Side-chain swaps in a minibinder against a Pediococcus MazG-like protein

The binder covers a mostly helical surface of the NTP pyrophosphohydrolase MazG-like domain-containing protein from Pediococcus. A hydrophobic strip of phenylalanine, methionine and alanine runs from near the target's N-terminus toward a group of lysines and an acidic patch.

Target sequence: MDKDEFKKIMDNAFEQAMEANLLYDAVKNIKKWGAERGITDGDPSRQLNKLTEELGELAEGFNKRVPEQVKDSLGDMFVVMTLFAEQNGLDINDCIQSAYDTIKDREGKNVDGVFIKKEDLEK

The starting design is a 68-residue minibinder with two helices: NKESREERYRRQALAGLTLLIRIYFLYKQAEAVVEDDGISDKEFERESKKILKDTADAFKDFKRAINQ

Computed backbone of the complex, before any changes:
Amino acid sequence: MDKDEFKKIMDNAFEQAMEANLLYDAVKNIKKWGAERGITDGDPSRQLNKLTEELGELAEGFNKRVPEQVKDSLGDMFVVMTLFAEQNGLDINDCIQSAYDTIKDREGKNVDGVFIKKEDLEK
Amino acid sequence: NKESREERYRRQALAGLTLLIRIYFLYKQAEAVVEDDGISDKEFERESKKILKDTADAFKDFKRAINQ
């Protein structure tokens, strides 16, 4: 490894640290926003209805090739999921980590853009 | 419970700040090693390996602290 390679690795590490901090800041700000407005102590069933609505908007944006709608719908779904988790005494960060821990060592193959686990391939 | 929620928030915020501070200092150490025109190949390999290990440890500690 030479100095140029080492510098690139450390530049990337610094950027990764900044990006990680920005993501956790976004989640933090959403939680604060919801708590300040009393949403966190509210009825979670409204968030489920809102999540279904946003999924519909995501599908519409994708099918009609409206990139701005896809971006907005994905962001809004994340906001809804964060608030719903808080309303149920969960932390969205823990939920995401648990999902990744489940799949991180899963064996399988990419089939037409969808990961198919090994057990389902051998049937 | 608001007290439990606020404790989790503080822990996660502190973890993010800690990672950024640790990586910043490691980055400055890396800068010094890269800018040292007199460093030998053996010293460079030793110092860069240590900095990379400490960098990996900082991210590992962050992940653990966030997911407590």

All structures and changes in binding described here are computed predictions, unconfirmed by measurement. Each variant is made from, and compared with, the best design so far, called the working design. Residues belong to the binder unless marked as the target's.

1. N1S/G16A changes N1, which has no lasting target contact, and G16 in helix 1, which grazes target N21. The predicted call: better. S1 stays free, while A16 rests against target N21 and Y24. Its methyl group probably fills a small gap, and alanine also favors a helix more than glycine does. Both swaps enter the working design.

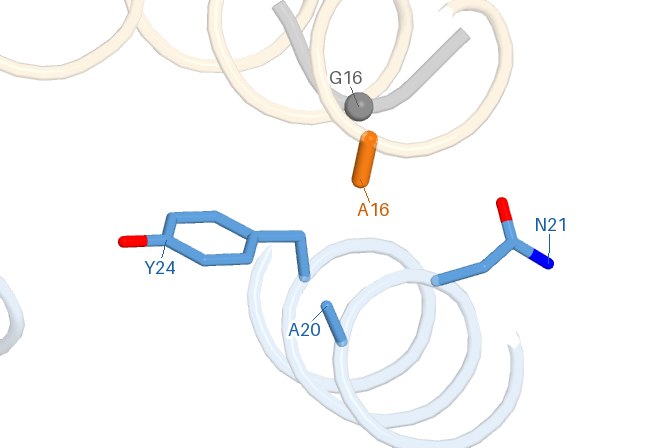
G16A beside target A20, N21 and Y24, with the old side chain gray, the new one orange and target residues blue. These views use one predicted model apiece and draw its polar contacts as dashes; some don't hold up in repeat predictions, and the text doesn't count them.

2. L19I/L26V alters two helix 1 leucines: L19 lies against target A17, and L26 brushes target M10. After these swaps, predicted affinity is lower, and neither is kept. The variant cannot be placed reliably, so its contacts are unknown. Both new side chains branch close to the backbone, which may suit this helix less well.

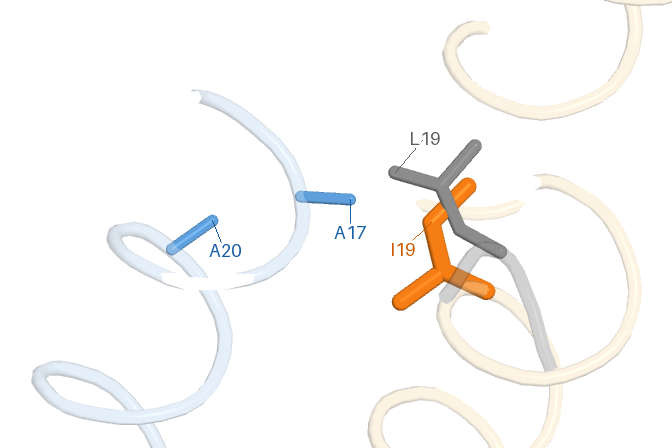
L19I beside target A17 and A20.

3. L19I/A30L pairs the same swap opposite target A17 with one at A30, which sits in helix 1 against target F6 and M10. As a result, much affinity is predicted to be lost, and the working design stands. No dependable binding arrangement emerges. Leucine may be too bulky for the space A30 occupies, though it is not tested alone.

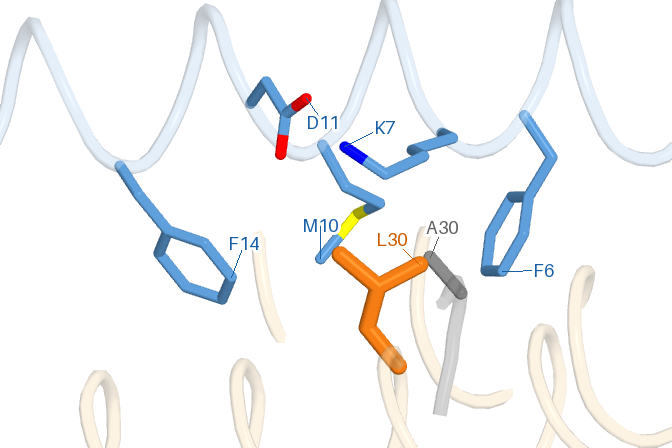
A30L among target F6, K7, M10, D11 and F14.

4. R8Y/F44W/F62Y spans both helices. R8 forms salt bridges with target D91 and D94; in helix 2, F44 meets target D2, K3 and F6, and F62 meets target A20 and Y24. The modelled complex is likely looser than with the working design, so the swaps are dropped. Y8 only skims target Q97, and Y62 only skims target A20. W44 keeps target K3 and F6 and hydrogen-bonds to the backbone of target M1, which apparently cannot offset the lost charge pairing and packing.

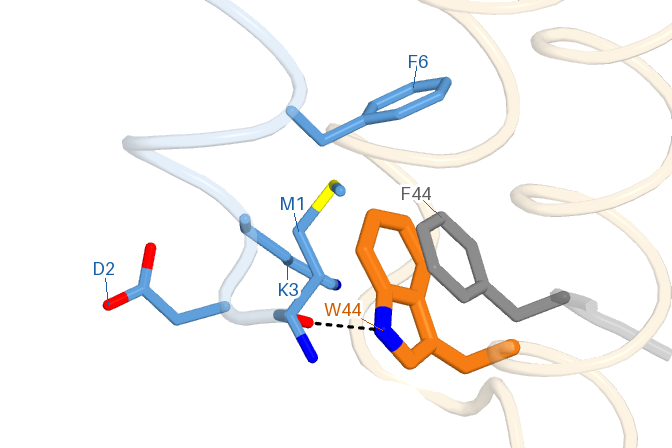
F44W beside target M1, D2, K3 and F6.

5. R5Y/R8H/L19A replaces R5, in helix 1 against target E86, along with R8, paired with target D91 and D94, and L19, over target A17. With these swaps, the binder is expected to bind far less avidly, and they are discarded. Its position on the target is uncertain. Removing two positive charges beside an acidic patch while shrinking a hydrophobic contact plausibly weakens both areas.

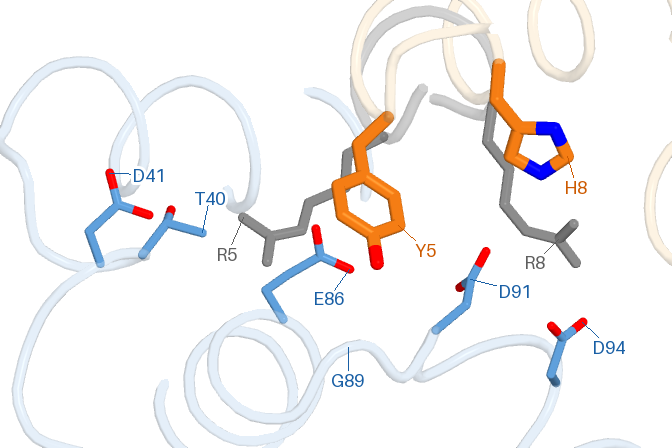
R5Y/R8H laid onto the earlier design's pose, near target T40, D41, E86, G89, D91 and D94.

6. R8K/L20A changes the partner of target D91 and D94, and a helix 1 leucine nestled among target F14, A17, M18 and N21. Compared with the working design, the pair is predicted to reduce affinity and is set aside. K8 keeps both salt bridges, but A20 hardly reaches target M18 and N21. Lost hydrophobic packing at position 20 is therefore the likelier cause.

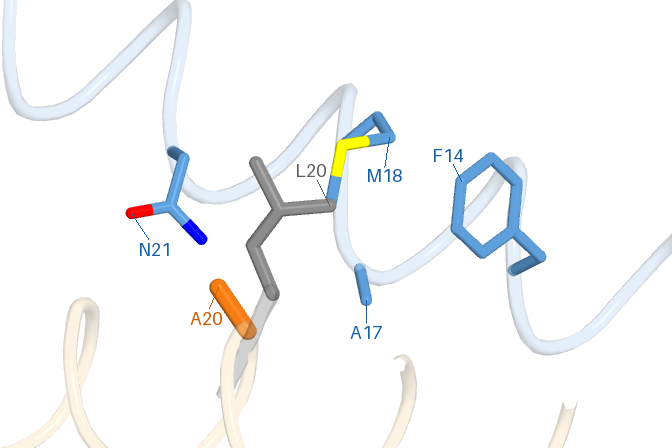
L20A among target F14, A17, M18 and N21.

7. L17I/F44L alters L17 in helix 1, which has a backbone hydrogen bond with target N21, and F44, against target D2, K3 and F6. The computed call: worse, so neither is retained. I17 preserves the hydrogen bond, whereas L44 holds target D2 and K3 but loses target F6. The missing contact between aromatic rings may be what matters.

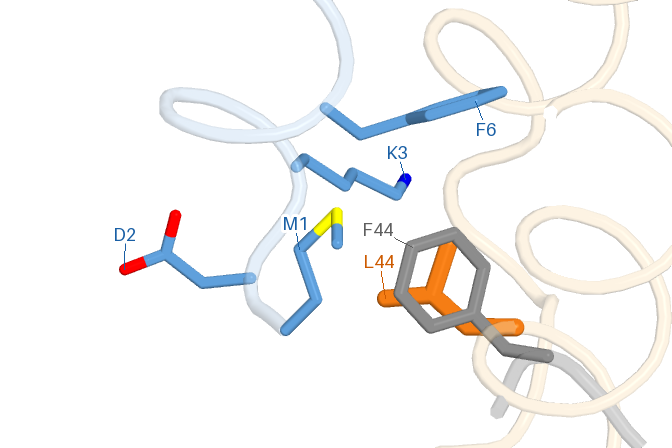
F44L beside target M1, D2, K3 and F6.

8. L19H/Y27S replaces L19, over target A17, and Y27 in helix 1, which covers target M10, D11 and F14 and hydrogen-bonds to that aspartate. After these swaps, modelled affinity is lower, and the working design is unchanged. There is no trustworthy pose to inspect, but a polar histidine and a small serine would probably cover the hydrophobic strip poorly.

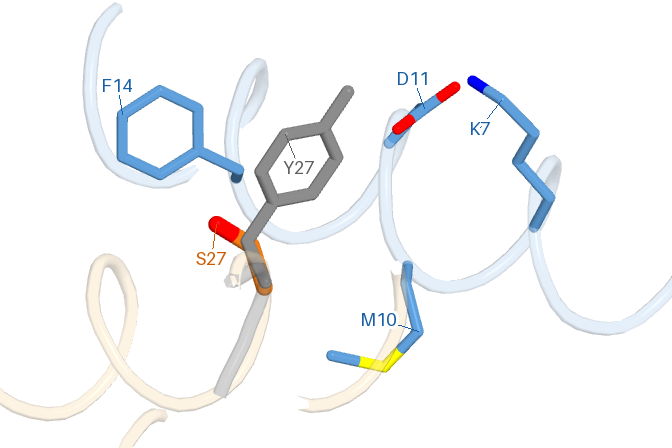
Y27S beside target K7, M10, D11 and F14.

9. Y9A/E45Q/D54E changes Y9 in helix 1, which touches target K28, K31 and E86 and hydrogen-bonds to the last. E45 and D54, in helix 2, have no persistent contacts. As a result of the swaps, a large gain in affinity is predicted, and all three carry forward. A9 touches only target K31, Q45 hydrogen-bonds to the backbone of target M1, and E54 stays free. Relief of crowding or the new bond could be responsible; the variant cannot separate them.

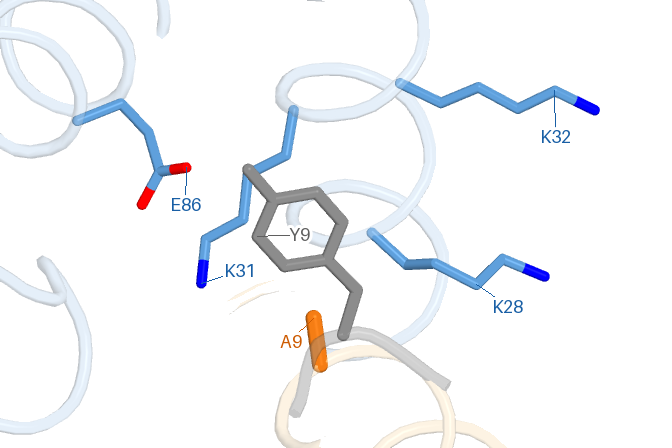
Y9A beside target K28, K31, K32 and E86.

10. V33E/I39V alters V33, in helix 1 against target F6, and loop residue I39, which grazes target K3. The modelled complex is likely far looser than with the working design, and the pair is rejected. Its geometry is unresolved, but pressing a charged glutamate against a phenylalanine would probably cost it favorable contact with water.

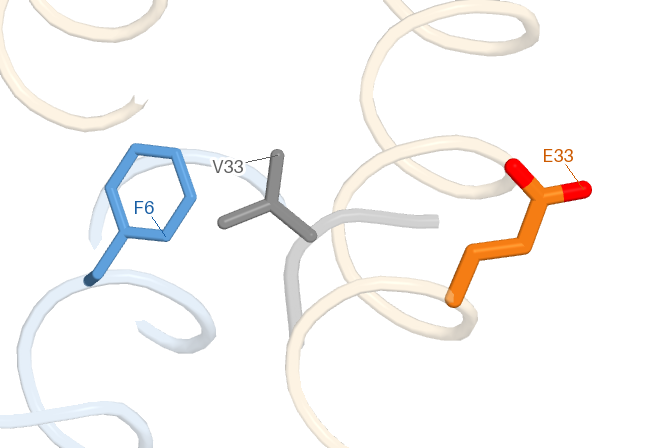
V33E laid onto the earlier design's pose, beside target F6.

11. Y27E/F62E replaces the rings that cover target M10, D11 and F14, and target A20 and Y24, respectively. With these swaps, the binder is predicted to bind much less avidly, so both rings stay. E27 still touches target M10 but brings its negative charge near target D11, and E62 has no stable contact. Repulsion probably compounds the loss of packing.

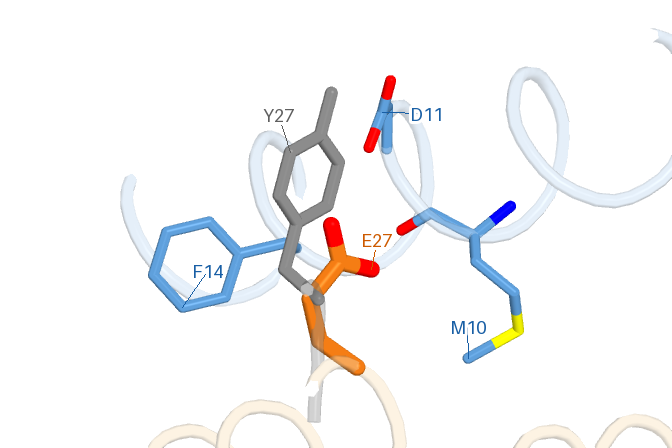
Y27E beside target M10, D11 and F14.

12. R8K/R10D changes R8, paired with target D91 and D94, and R10 in helix 1, which lightly touches target K28. Compared with the working design, this variant is predicted to enhance affinity, and it takes over. K8 keeps both salt bridges, and D10 still only brushes target K28. The contacts do not explain the gain, though a negative charge may suit the nearby target lysines better.

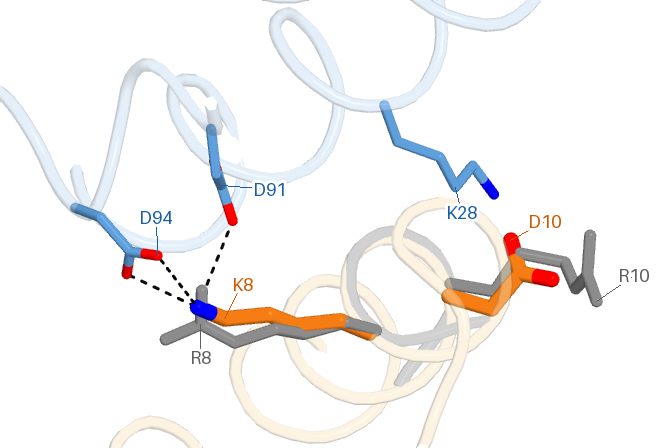
R8K/R10D with target K28, D91 and D94.

13. K8E/D36E reverses the charge facing target D91 and D94 and lengthens loop residue D36, which has a backbone hydrogen bond with target K3. The predicted call: far worse, and neither swap is kept. E36 retains its bond, but E8 loses contact with the target, and R5 loses a salt bridge to target E86. The acidic patch probably repels the new glutamate at position 8.

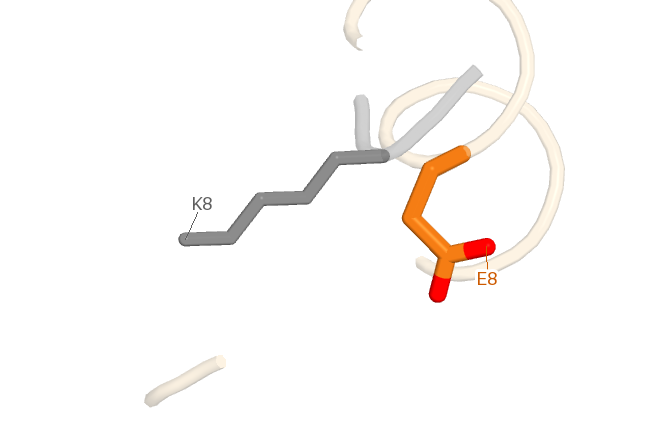
K8E, with the earlier binder laid onto the new pose and no target residues drawn.

14. A9Q/Y24Q changes two helix 1 residues: A9, now just skimming target K28 and K31, and the binder's Y24, against target F14. After these swaps, computed affinity is lower, and both are dropped. Q9 rests on target K31 and Q24 still meets target F14, while Q12 loses a hydrogen bond to target N93. Glutamine may crowd position 9 or cover the phenylalanine less well than a ring does.

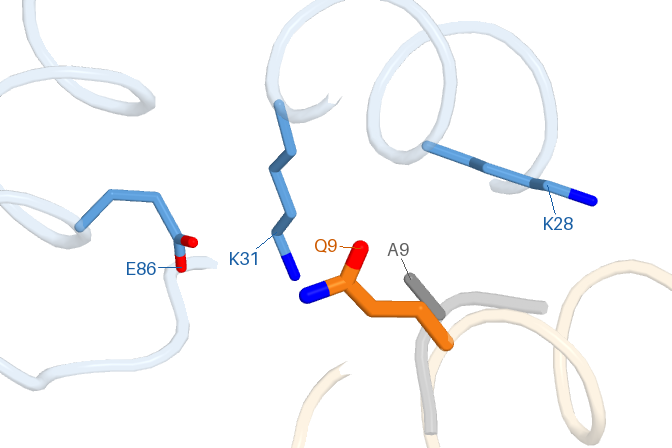
A9Q beside target K28, K31 and E86.

15. E6L/A65E alters E6 in helix 1 and A65 in helix 2, neither in regular contact with the target. As a result, affinity is predicted to be gained, and both swaps are adopted. L6 lies against target K31 and K32, while E65 remains free. Lysine has a long hydrocarbon stem beneath its charge, so packing by the leucine is a plausible, though not isolated, cause.

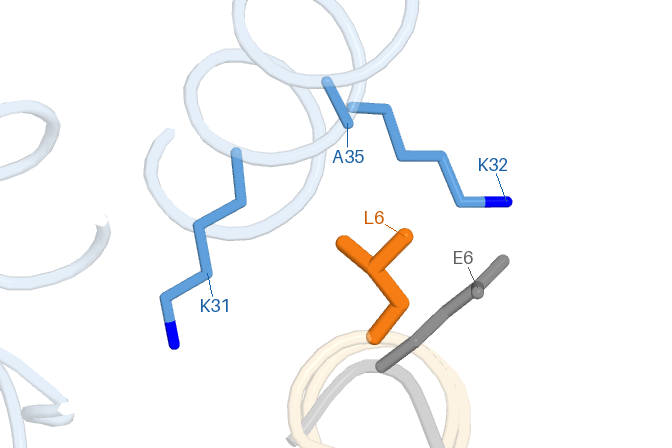
E6L beside target K31, K32 and A35.

16. A13V/Y24A enlarges A13, in helix 1 against target K28, and trims the tyrosine over target F14. The modelled complex is likely looser than with the working design, which stays. V13 reaches target Y24 as well as target K28, and D10 gains a salt bridge to that lysine, but A24 scarcely reaches target F14. Losing the ring may outweigh the added contacts.

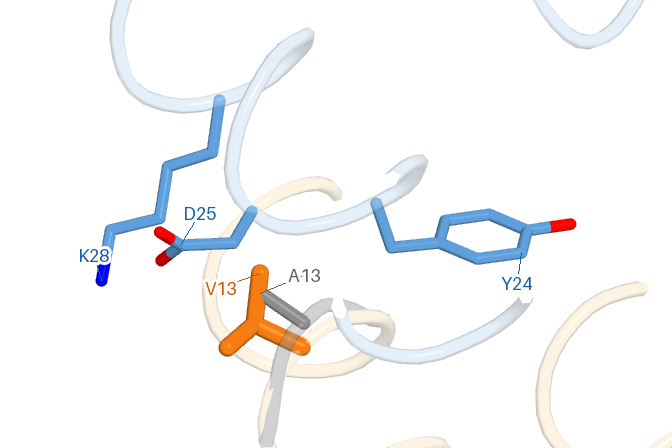
A13V beside target Y24, D25 and K28.

The best design overall carries N1S/E6L/R8K/Y9A/R10D/G16A/E45Q/D54E/A65E. It is predicted to bind far better than the start, and its interface is modelled with confidence.

Final sequence: SKESRLEKADRQALAALTLLIRIYFLYKQAEAVVEDDGISDKEFQRESKKILKETADAFKDFKREINQ

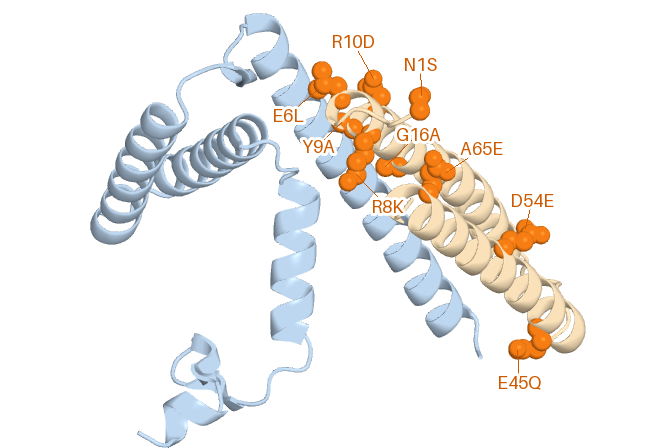
The final complex, with the target pale blue, the binder pale orange and side chains that differ from the start as orange spheres.

The predictions favor a binder that keeps the target's hydrophobic strip covered. That means leucines at 19 and 20 around target A17, tyrosines at 24 and 27 over target F14, and A30, V33 and F44 around target F6. Further along, F62 covers target A20 and Y24. I23, I51, L52 and F59 also line the strip but are untested.

Toward the charged end, the predictions favor small alanines at 9, 13 and 16, leucine at 6 against the target's lysine stems, and aspartate at 10, which pairs with target K32 in the final model. They also favor positive side chains at 5 and 8, facing target E86, D91 and D94.

Because swaps always come in groups, each preference is an inference. Taken together, the predictions argue against shrinking the large hydrophobic contacts, crowding position 30, or placing negative charge on the hydrophobic strip or opposite the acidic patch.